# Mutating a minibinder against a bacterial YceI-like protein

The target is a bacterial lipid/polyisoprenoid-binding YceI-like domain-containing protein.

Target sequence: MPAWATAQALDPARSRIEFELETRWGQTITGHFPRYDGEVVVLPDGRHEVRIRLATTSVEVEGSRRYTRFARGERFLDAEHHPWVEFRSDPYAGELVRSGGPLYGTLSMHGVSRREAFMLEPSDCARPARDCDVVAQGRVLRTNYGVESWRWALTDDVNFRLRVRLQAPAP

Starting minibinder: MARPLSKRELKRKYPAGYLEMLEEVTEEDFDELAKNLPSPKAKRAFRRFRRMYREEKAKWLKARGLA

The two are predicted to dock like this:
């Protein structure tokens, strides 16, 4: 393994990728992605990059088998043709996970790539992502990605909340 | 006999998103949405909307020669 490149994988057992939409009647539709992977890479200049990809076939809408099937189907995420939702950050100073603030990057969803920012919550634990969750939140307009079904009942906002831990180094 | 309206023509006739509702959504979808309504006010608004759906669905089917 090259000494100048370090990749640290996300720990799926201690991480959770959630999202919410609202209905016009005030219901919150909550879901998550059980299957995903990702990594944080330390670049030669000391900055970090993060990549996370979410398996669209794995999406679950809490409490509804019917809406879980819909979310995976061609009228929503279209998992058959778009197997991944992916975020790739710009390079960022490692201190960002401690200070909090915007993490800029490119989100690819439903065959469309757009610039997005996810807000990191500040952390004062000894080792963010090791001793405590790194928490990120982002509001994404699904219609910007051509995901326009059910606008008669669902808002366009998808609010993501990510709680992330890194895997311990392999033994 | 009048020909059925095209999808493009129907989109012009109905507000955005309602064409999908009239084409694809069923009473089972509304049964699912009816679970977990958060308040009596939300339940009343939902019932009004569901009644509107039923009325518009009937007009939609009639306009297509299916009712």
């Amino acid at each position: 393994m090259p000494a100048w490149a370090t990749a640290q994988a996300l720990d799926p057992a201690r991480s959770r990728i959630e999202f919410e939409l609202e209905t016009r009647w005030g219901q919150t539709i909550t879901g998550h992605f059980p299957r995903y992977d990702g990594e944080v890479v330390v670049l030669p200049d000391g900055r970090h990059e993060v990549r996370i990809r979410l398996a669209t076939t794995s999406v679950e809408v809490e409490g509804s088998r019917r809406y879980t099937r819909f979310a995976r189907g061609e009228r929503f995420l279209d998992a058959e043709h778009h197997p991944w939702v992916e975020f790739r950050s710009d390079p960022y100073a490692g201190e960002l996970v401690r200070s909090g603030g915007p993490l800029y990057g490119t989100l690819s969803m439903h065959g469309v790539s757009r610039r997005e920012a996810f807000m990191l919550e500040p952390s004062d634990c000894a080792r963010p992502a090791r001793d405590c969750d790194v928490v990120a939140q982002g509001r994404v307009l699904r219609t910007n990605y051509g995901v326009e079904s059910w606008r008669w009942a669902l808002t366009d906002d998808v609010n993501f909340r990510l709680r992330v831990r890194l895997q311990a180094p392999a033994p | 006999m009048a020909r059925p309206l095209s999808k493009r023509e129907l989109k012009r006739k109905y507000p955005a998103g309602y064409l999908e509702m009239l084409e694809e959504v069923t009473e089972e979808d509304f049964d699912e949405l009816a679970k977990n309504l958060p308040s009596p006010k939300a339940k009343r608004a939902f019932r009004r909307f569901r009644r509107m759906y039923r009325e518009e669905k009937a007009k939609w089917l009639k306009a297509r020669g299916l009712a």

None of these binders has been made or tested, so every structure and binding effect below is a prediction.

## Design 1: S6T

The binder's Ser6 sits in a loop and makes no lasting contact with the target. With threonine there, predicted binding is essentially unchanged, so the starting design remains the reference, meaning the best design so far. Thr6 also stays clear of the target, and a lost hydrogen bond from binder Thr26 to target Arg66 has no evident cost.

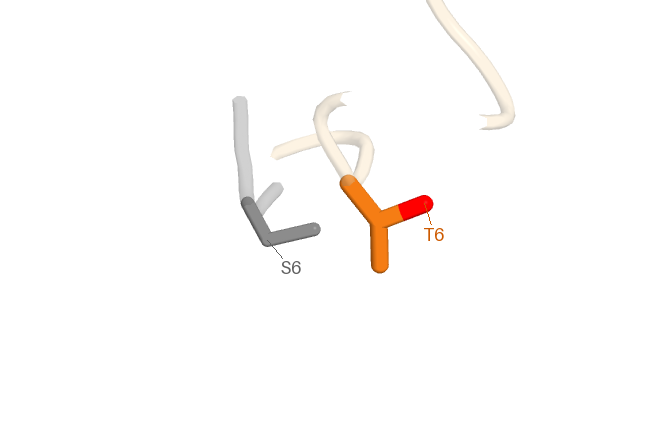
S6T, with the old side chain gray and the new one orange; target residues, blue in close-ups, are too distant to appear here. Each close-up shows one of several predicted models, with close polar atoms joined by dashes; the description keeps to bonds found in a majority of the models.

## Design 2: N36F

Asn36, in a binder loop, only grazes the target's Gln27. The mutant underperforms the reference in silico. Phe36 does rest against Gln27, but binder Glu20 loses its salt bridge to target Arg75, and binder Leu37 leaves target Trp25. Making room for the ring may disturb more than the added contact is worth.

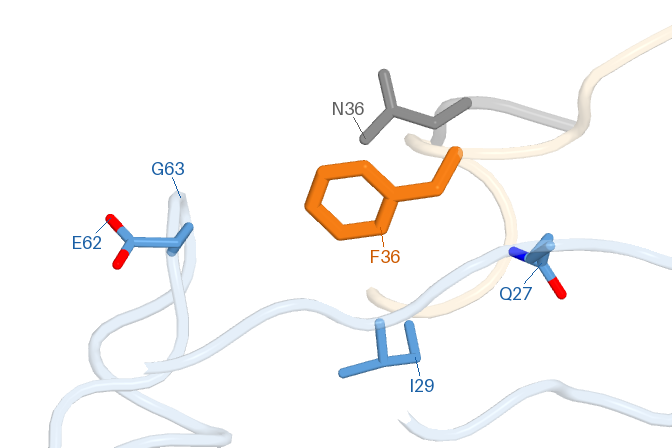
N36F beside target Gln27, Ile29, Glu62 and Gly63.

## Design 3: Y18V+E20N+E32K

In binder helix 2, Tyr18 brushes target Arg24, while Glu20 lies against target Arg75, Ser149 and Trp150, with a salt bridge to Arg75 and a hydrogen bond to the Trp150 backbone. Glu32, in helix 3, hydrogen-bonds to target Ser64 and touches Arg66 and Tyr67.

Predicted affinity is far lower. None of the replacements holds a contact, and binder Thr26 and Glu28 let go of Arg66. Removing acids and adding a lysine probably suits this arginine-rich surface poorly, though no single mutation can be blamed.

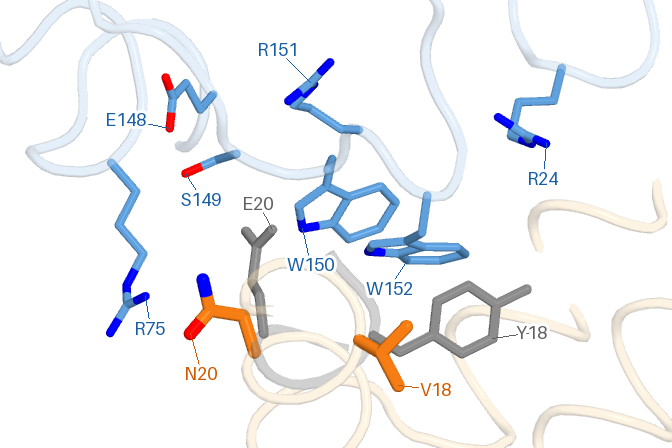
E20N and Y18V with target Arg24, Arg75 and Glu148 through Trp152.

## Design 4: F30L+P38V+F46Y

The binder's Phe30 (helix 3) touches target Trp152, its Pro38 (loop) lies against target Gly26, and its Phe46 (helix 4) meets target Trp25. The predicted effect is strongly negative. Leu30 and Tyr46 keep their tryptophan partners, but Val38 loses contact and neighboring Leu37 comes off Trp25. Proline's rigidity may help shape that loop, although the new tyrosine hydroxyl could also contribute.

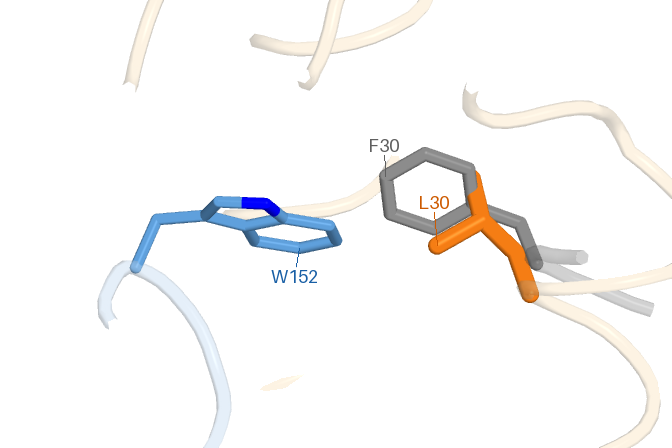
F30L next to target Trp152.

## Design 5: E20V

This mutation changes only binder Glu20, the helix 2 residue that engages target Arg75, Ser149 and Trp150. Predicted binding is weaker. Val20 keeps none of those contacts, presumably because a short, nonpolar side chain can neither pair with arginine nor accept a hydrogen bond from the target's backbone.

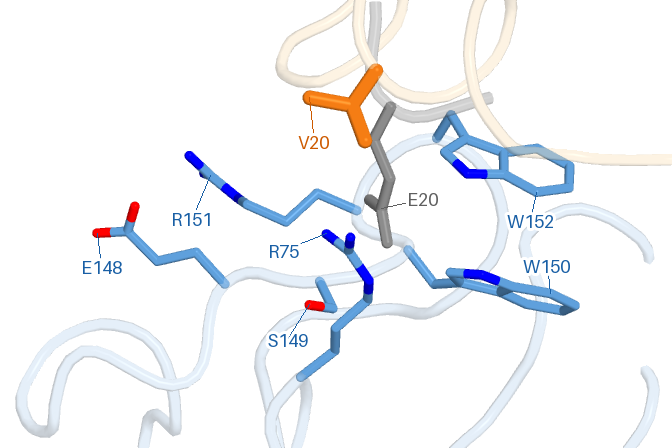
E20V with target Arg75 and Glu148 through Trp152.

## Design 6: E20D+M21F+F46L

Binder Glu20, with its links to target Arg75, Ser149 and Trp150, changes along with Met21 and Phe46, which touch target Trp152 and Trp25 respectively. This design underperforms in silico by a wide margin.

Phe21 and Leu46 retain their partners, but Asp20 hardly reaches Arg75. Binder Leu33 also loses target Tyr67, and binder Leu37 loses Trp25. Aspartate is one methylene shorter than glutamate, so reach may matter as well as charge, but the other mutations could share the blame.

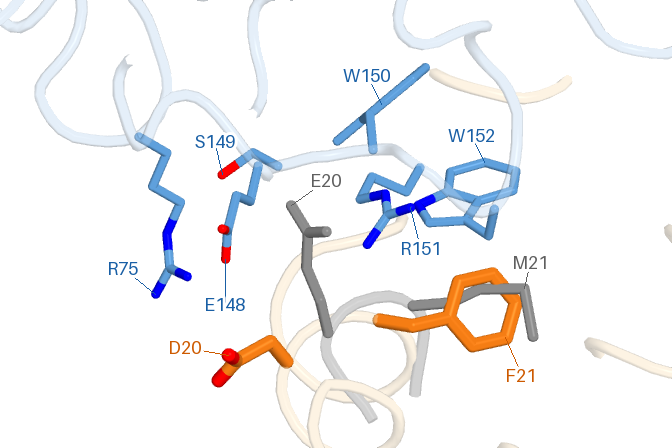
E20D and M21F near target Arg75, Ser149, Trp150 and Trp152.

## Design 7: L33M

Leu33, in binder helix 3, nestles among the target's Tyr67, Trp150 and Trp152, and its backbone hydrogen-bonds to target Gln27 and Tyr67. With methionine, predicted affinity is lower. Met33 gains target Trp25 but gives up Tyr67, while binder Glu20 loses its salt bridge and some packing. Leucine's branched end probably fits this aromatic cluster better than a flexible, unbranched chain.

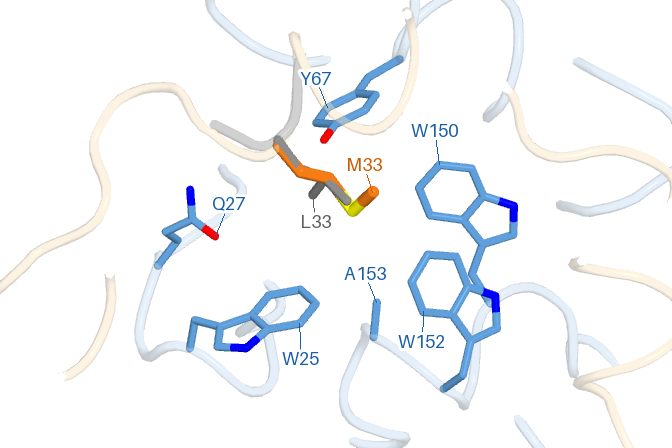
L33M among target Trp25, Gln27, Tyr67, Trp150 and Trp152.

## Design 8: E24M+F30S+P38L

Glu24, in binder helix 2, forms a salt bridge with target Arg75. Binder Phe30 and Pro38 rest on target Trp152 and Gly26. Predicted binding is far weaker, and the binder cannot be placed reliably on the target, so its new contacts are unknown. Putting a small polar serine beside Trp152 and removing the loop proline are both plausible causes.

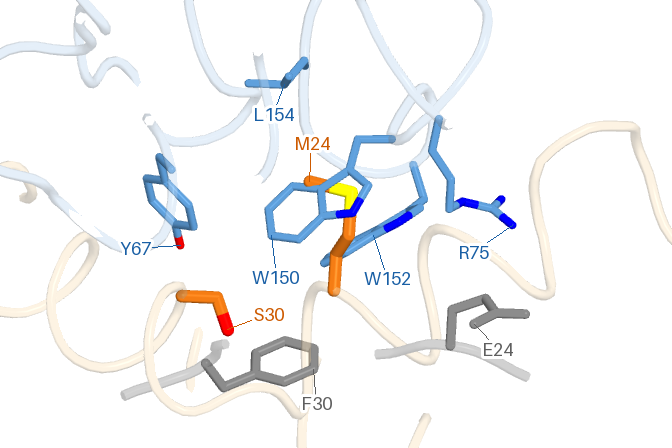
E24M and F30S, overlaid on the reference pose, with target Tyr67, Arg75, Trp150 and Trp152.

## Design 9: E24H+E55R+W60F

Binder Glu24, the salt-bridge partner of target Arg75, changes together with Glu55 and Trp60, helix 4 residues with no persistent target contact. The combination outperforms the starting design in silico and becomes the reference, carrying all three mutations forward.

His24 still lies against Arg75, without the salt bridge, and Arg55 and Phe60 stay off the target. The contacts do not explain the gain, but they suggest that an acid at position 24 is dispensable.

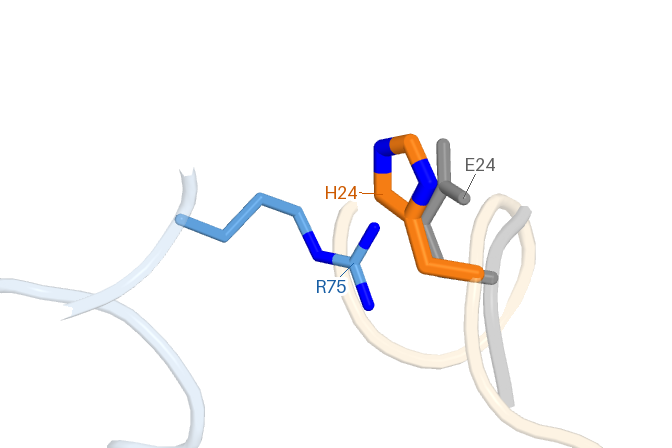
E24H beside target Arg75.

## Design 10: Y18K+L33R+F46Y

In the new reference, binder Tyr18 touches target Trp152, binder Leu33 sits among target Trp25, Tyr67, Trp150 and Trp152, and binder Phe46 meets Trp25. Predicted affinity is much lower, and no trustworthy bound arrangement emerges. Forcing a long, charged arginine into leucine's hydrophobic site is a likely cause, though it cannot be separated from the other mutations.

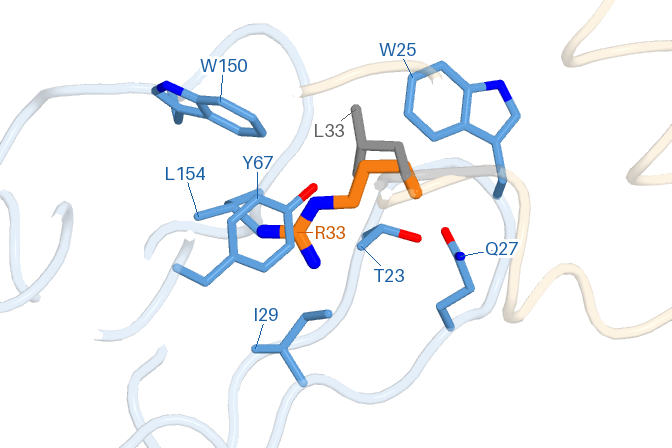
L33R, overlaid on the reference pose, with target Trp25, Gln27, Tyr67 and Trp150.

## Design 11: F49Q

From binder helix 4, Phe49 spans the target's Arg24, Trp25 and Trp152. The predicted effect of glutamine is negative. Gln49 retains only Trp25, which suggests that a broad nonpolar ring bridges these two target loops better than a slimmer, polar side chain.

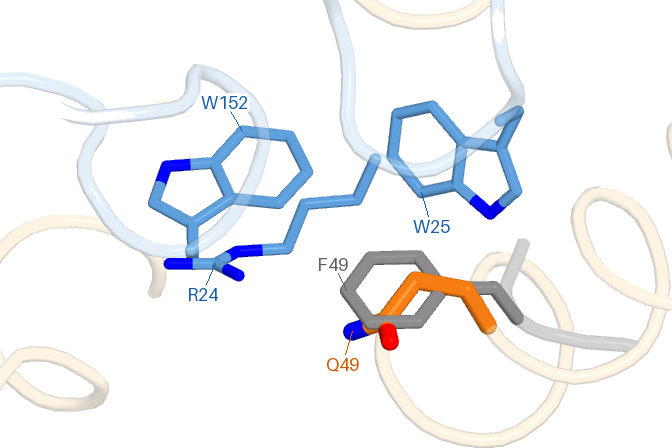
F49Q with target Arg24, Trp25 and Trp152.

## Design 12: K43E

Lys43, also in binder helix 4, has no stable partner on the target. Reversing its charge leaves predicted affinity about the same, and the reference stands. Glu43 finds no partner either, so extra negative charge seems to offer little when it is not placed against a target arginine.

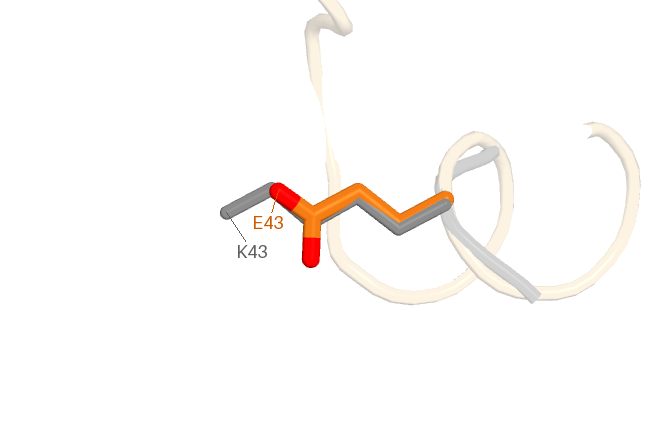
K43E, with no target residue near enough to draw.

## Design 13: M21L

Met21, in binder helix 2, leans on target Trp152. The leucine version performs on a par with the reference in silico and is not kept. Leu21 preserves the contact, so either hydrophobic side chain appears adequate. New hydrogen bonds from binder Glu20 to target Ser149 and from binder His24 to target Arg75 bring no clear benefit.

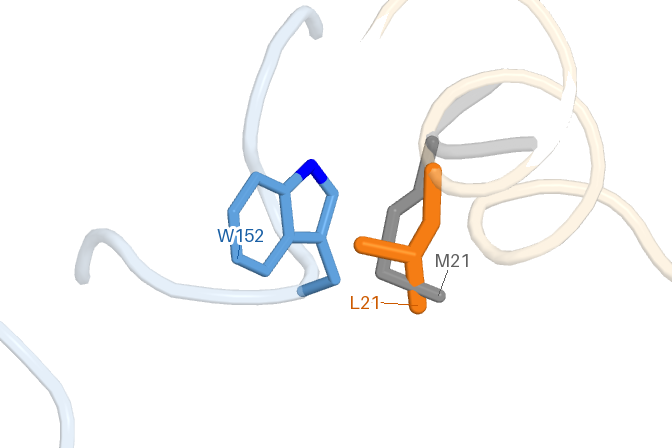
M21L next to target Trp152.

## Design 14: G17A

Gly17, in binder helix 2, makes only glancing contact with target Trp152. Predicted binding is stronger with alanine, and G17A joins the reference.

Ala17 sits against target Arg151. The binder's N-terminal region also engages, placing Pro4, Leu5 and Leu10 on target Trp25, Arg24 and Trp152 respectively, while some contacts lapse, including binder Val25 with target Trp150. The methyl group may both fill a small gap and steady the helix, since alanine favors helices far more than glycine does.

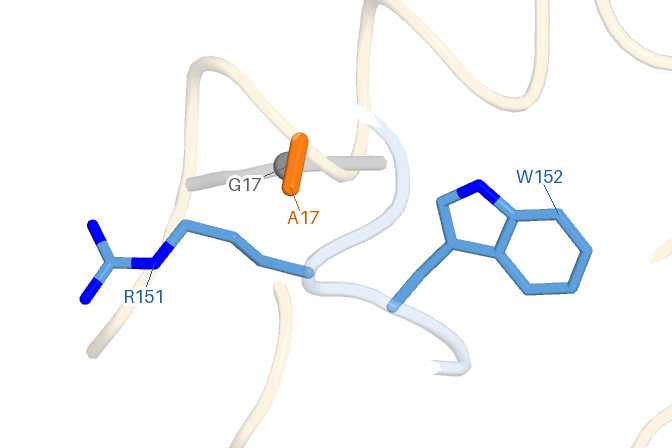
G17A with target Arg151 and Trp152.

## Design 15: E28R+L33I+N36M

Glu28, in binder helix 3, forms a salt bridge with target Arg66. Binder Leu33 contacts target Tyr67, Trp150 and Trp152, and binder Asn36 skims target Gln27. The design underperforms the reference in silico.

Arg28 now puts a positive charge beside Arg66, and binder Thr26 and Glu32 lose their hydrogen bonds. Ile33 trades Tyr67 and Trp150 for target Trp25. Met36 engages Gln27 and the binder's N-terminus adds contacts, but charge repulsion and a poorer fit at position 33 probably outweigh these.

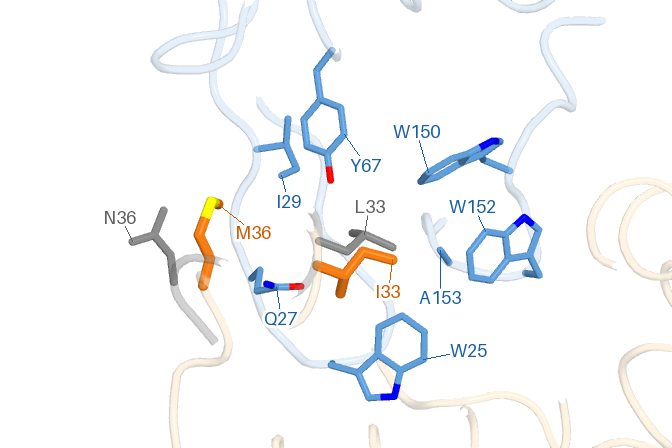
L33I and N36M among target Trp25, Gln27, Tyr67, Trp150 and Trp152.

## Design 16: F30L

Binder Phe30, which rests on target Trp152 from helix 3, now changes alone. The predicted effect is roughly neutral, and the reference keeps phenylalanine. Leu30 maintains the contact, while binder Leu33 shifts from target Trp150 to Trp25. An aromatic ring seems unnecessary here, which points toward P38V or F46Y in design 4, although the background sequence differs.

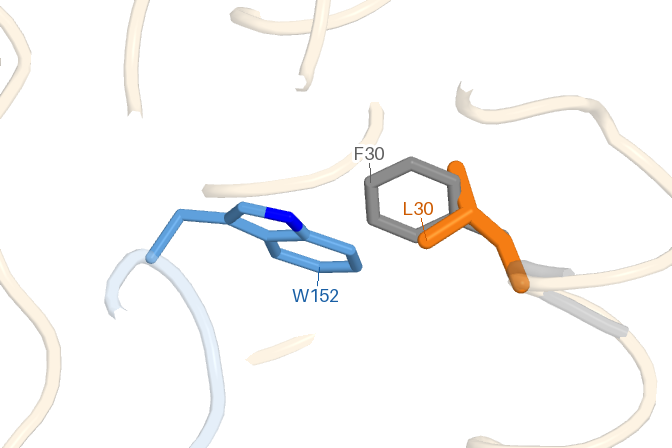
F30L beside target Trp152.

## What this target wants from a binder

The best design overall is design 14, which carries G17A+E24H+E55R+W60F. It far outperforms the start in silico, and its interface is predicted with confidence.

Final sequence: MARPLSKRELKRKYPAAYLEMLEHVTEEDFDELAKNLPSPKAKRAFRRFRRMYRREKAKFLKARGLA

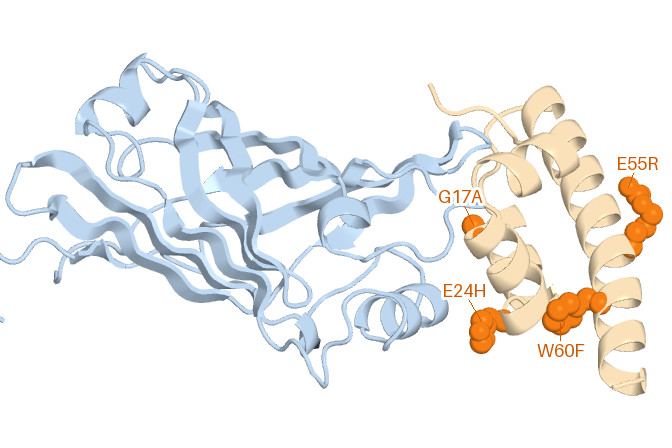
The final complex, with the target pale blue, the binder pale orange and side chains that differ from the start as orange spheres.

The predictions favor hydrophobic cover for the target's Trp25, Tyr67, Trp150 and Trp152. On the binder, that means leucine at 33 and phenylalanine at 49, supported by Leu37, Pro38 and Phe46, whose individual contributions are not isolated. Positions 21 and 30 both tolerate leucine against Trp152, and alanine is preferred to glycine at 17, next to target Arg151.

Around that core, they favor well-placed acids: binder Glu20 reaching the backbone of target Trp150, binder Glu28 and Asp29 pairing with target Arg66, and binder Glu32 hydrogen-bonding to target Ser64. Of these, only Glu20 is backed by a single mutation. Salt bridges to target Arg75 appear optional, since the final design has none.

The changes to avoid, going by the predictions, are shortening Glu20, placing positive charge near Arg66, putting polar or charged side chains against the tryptophans, and adding a bulky ring at 36. Replacing Pro38 is also suspect, though it occurs only alongside other mutations.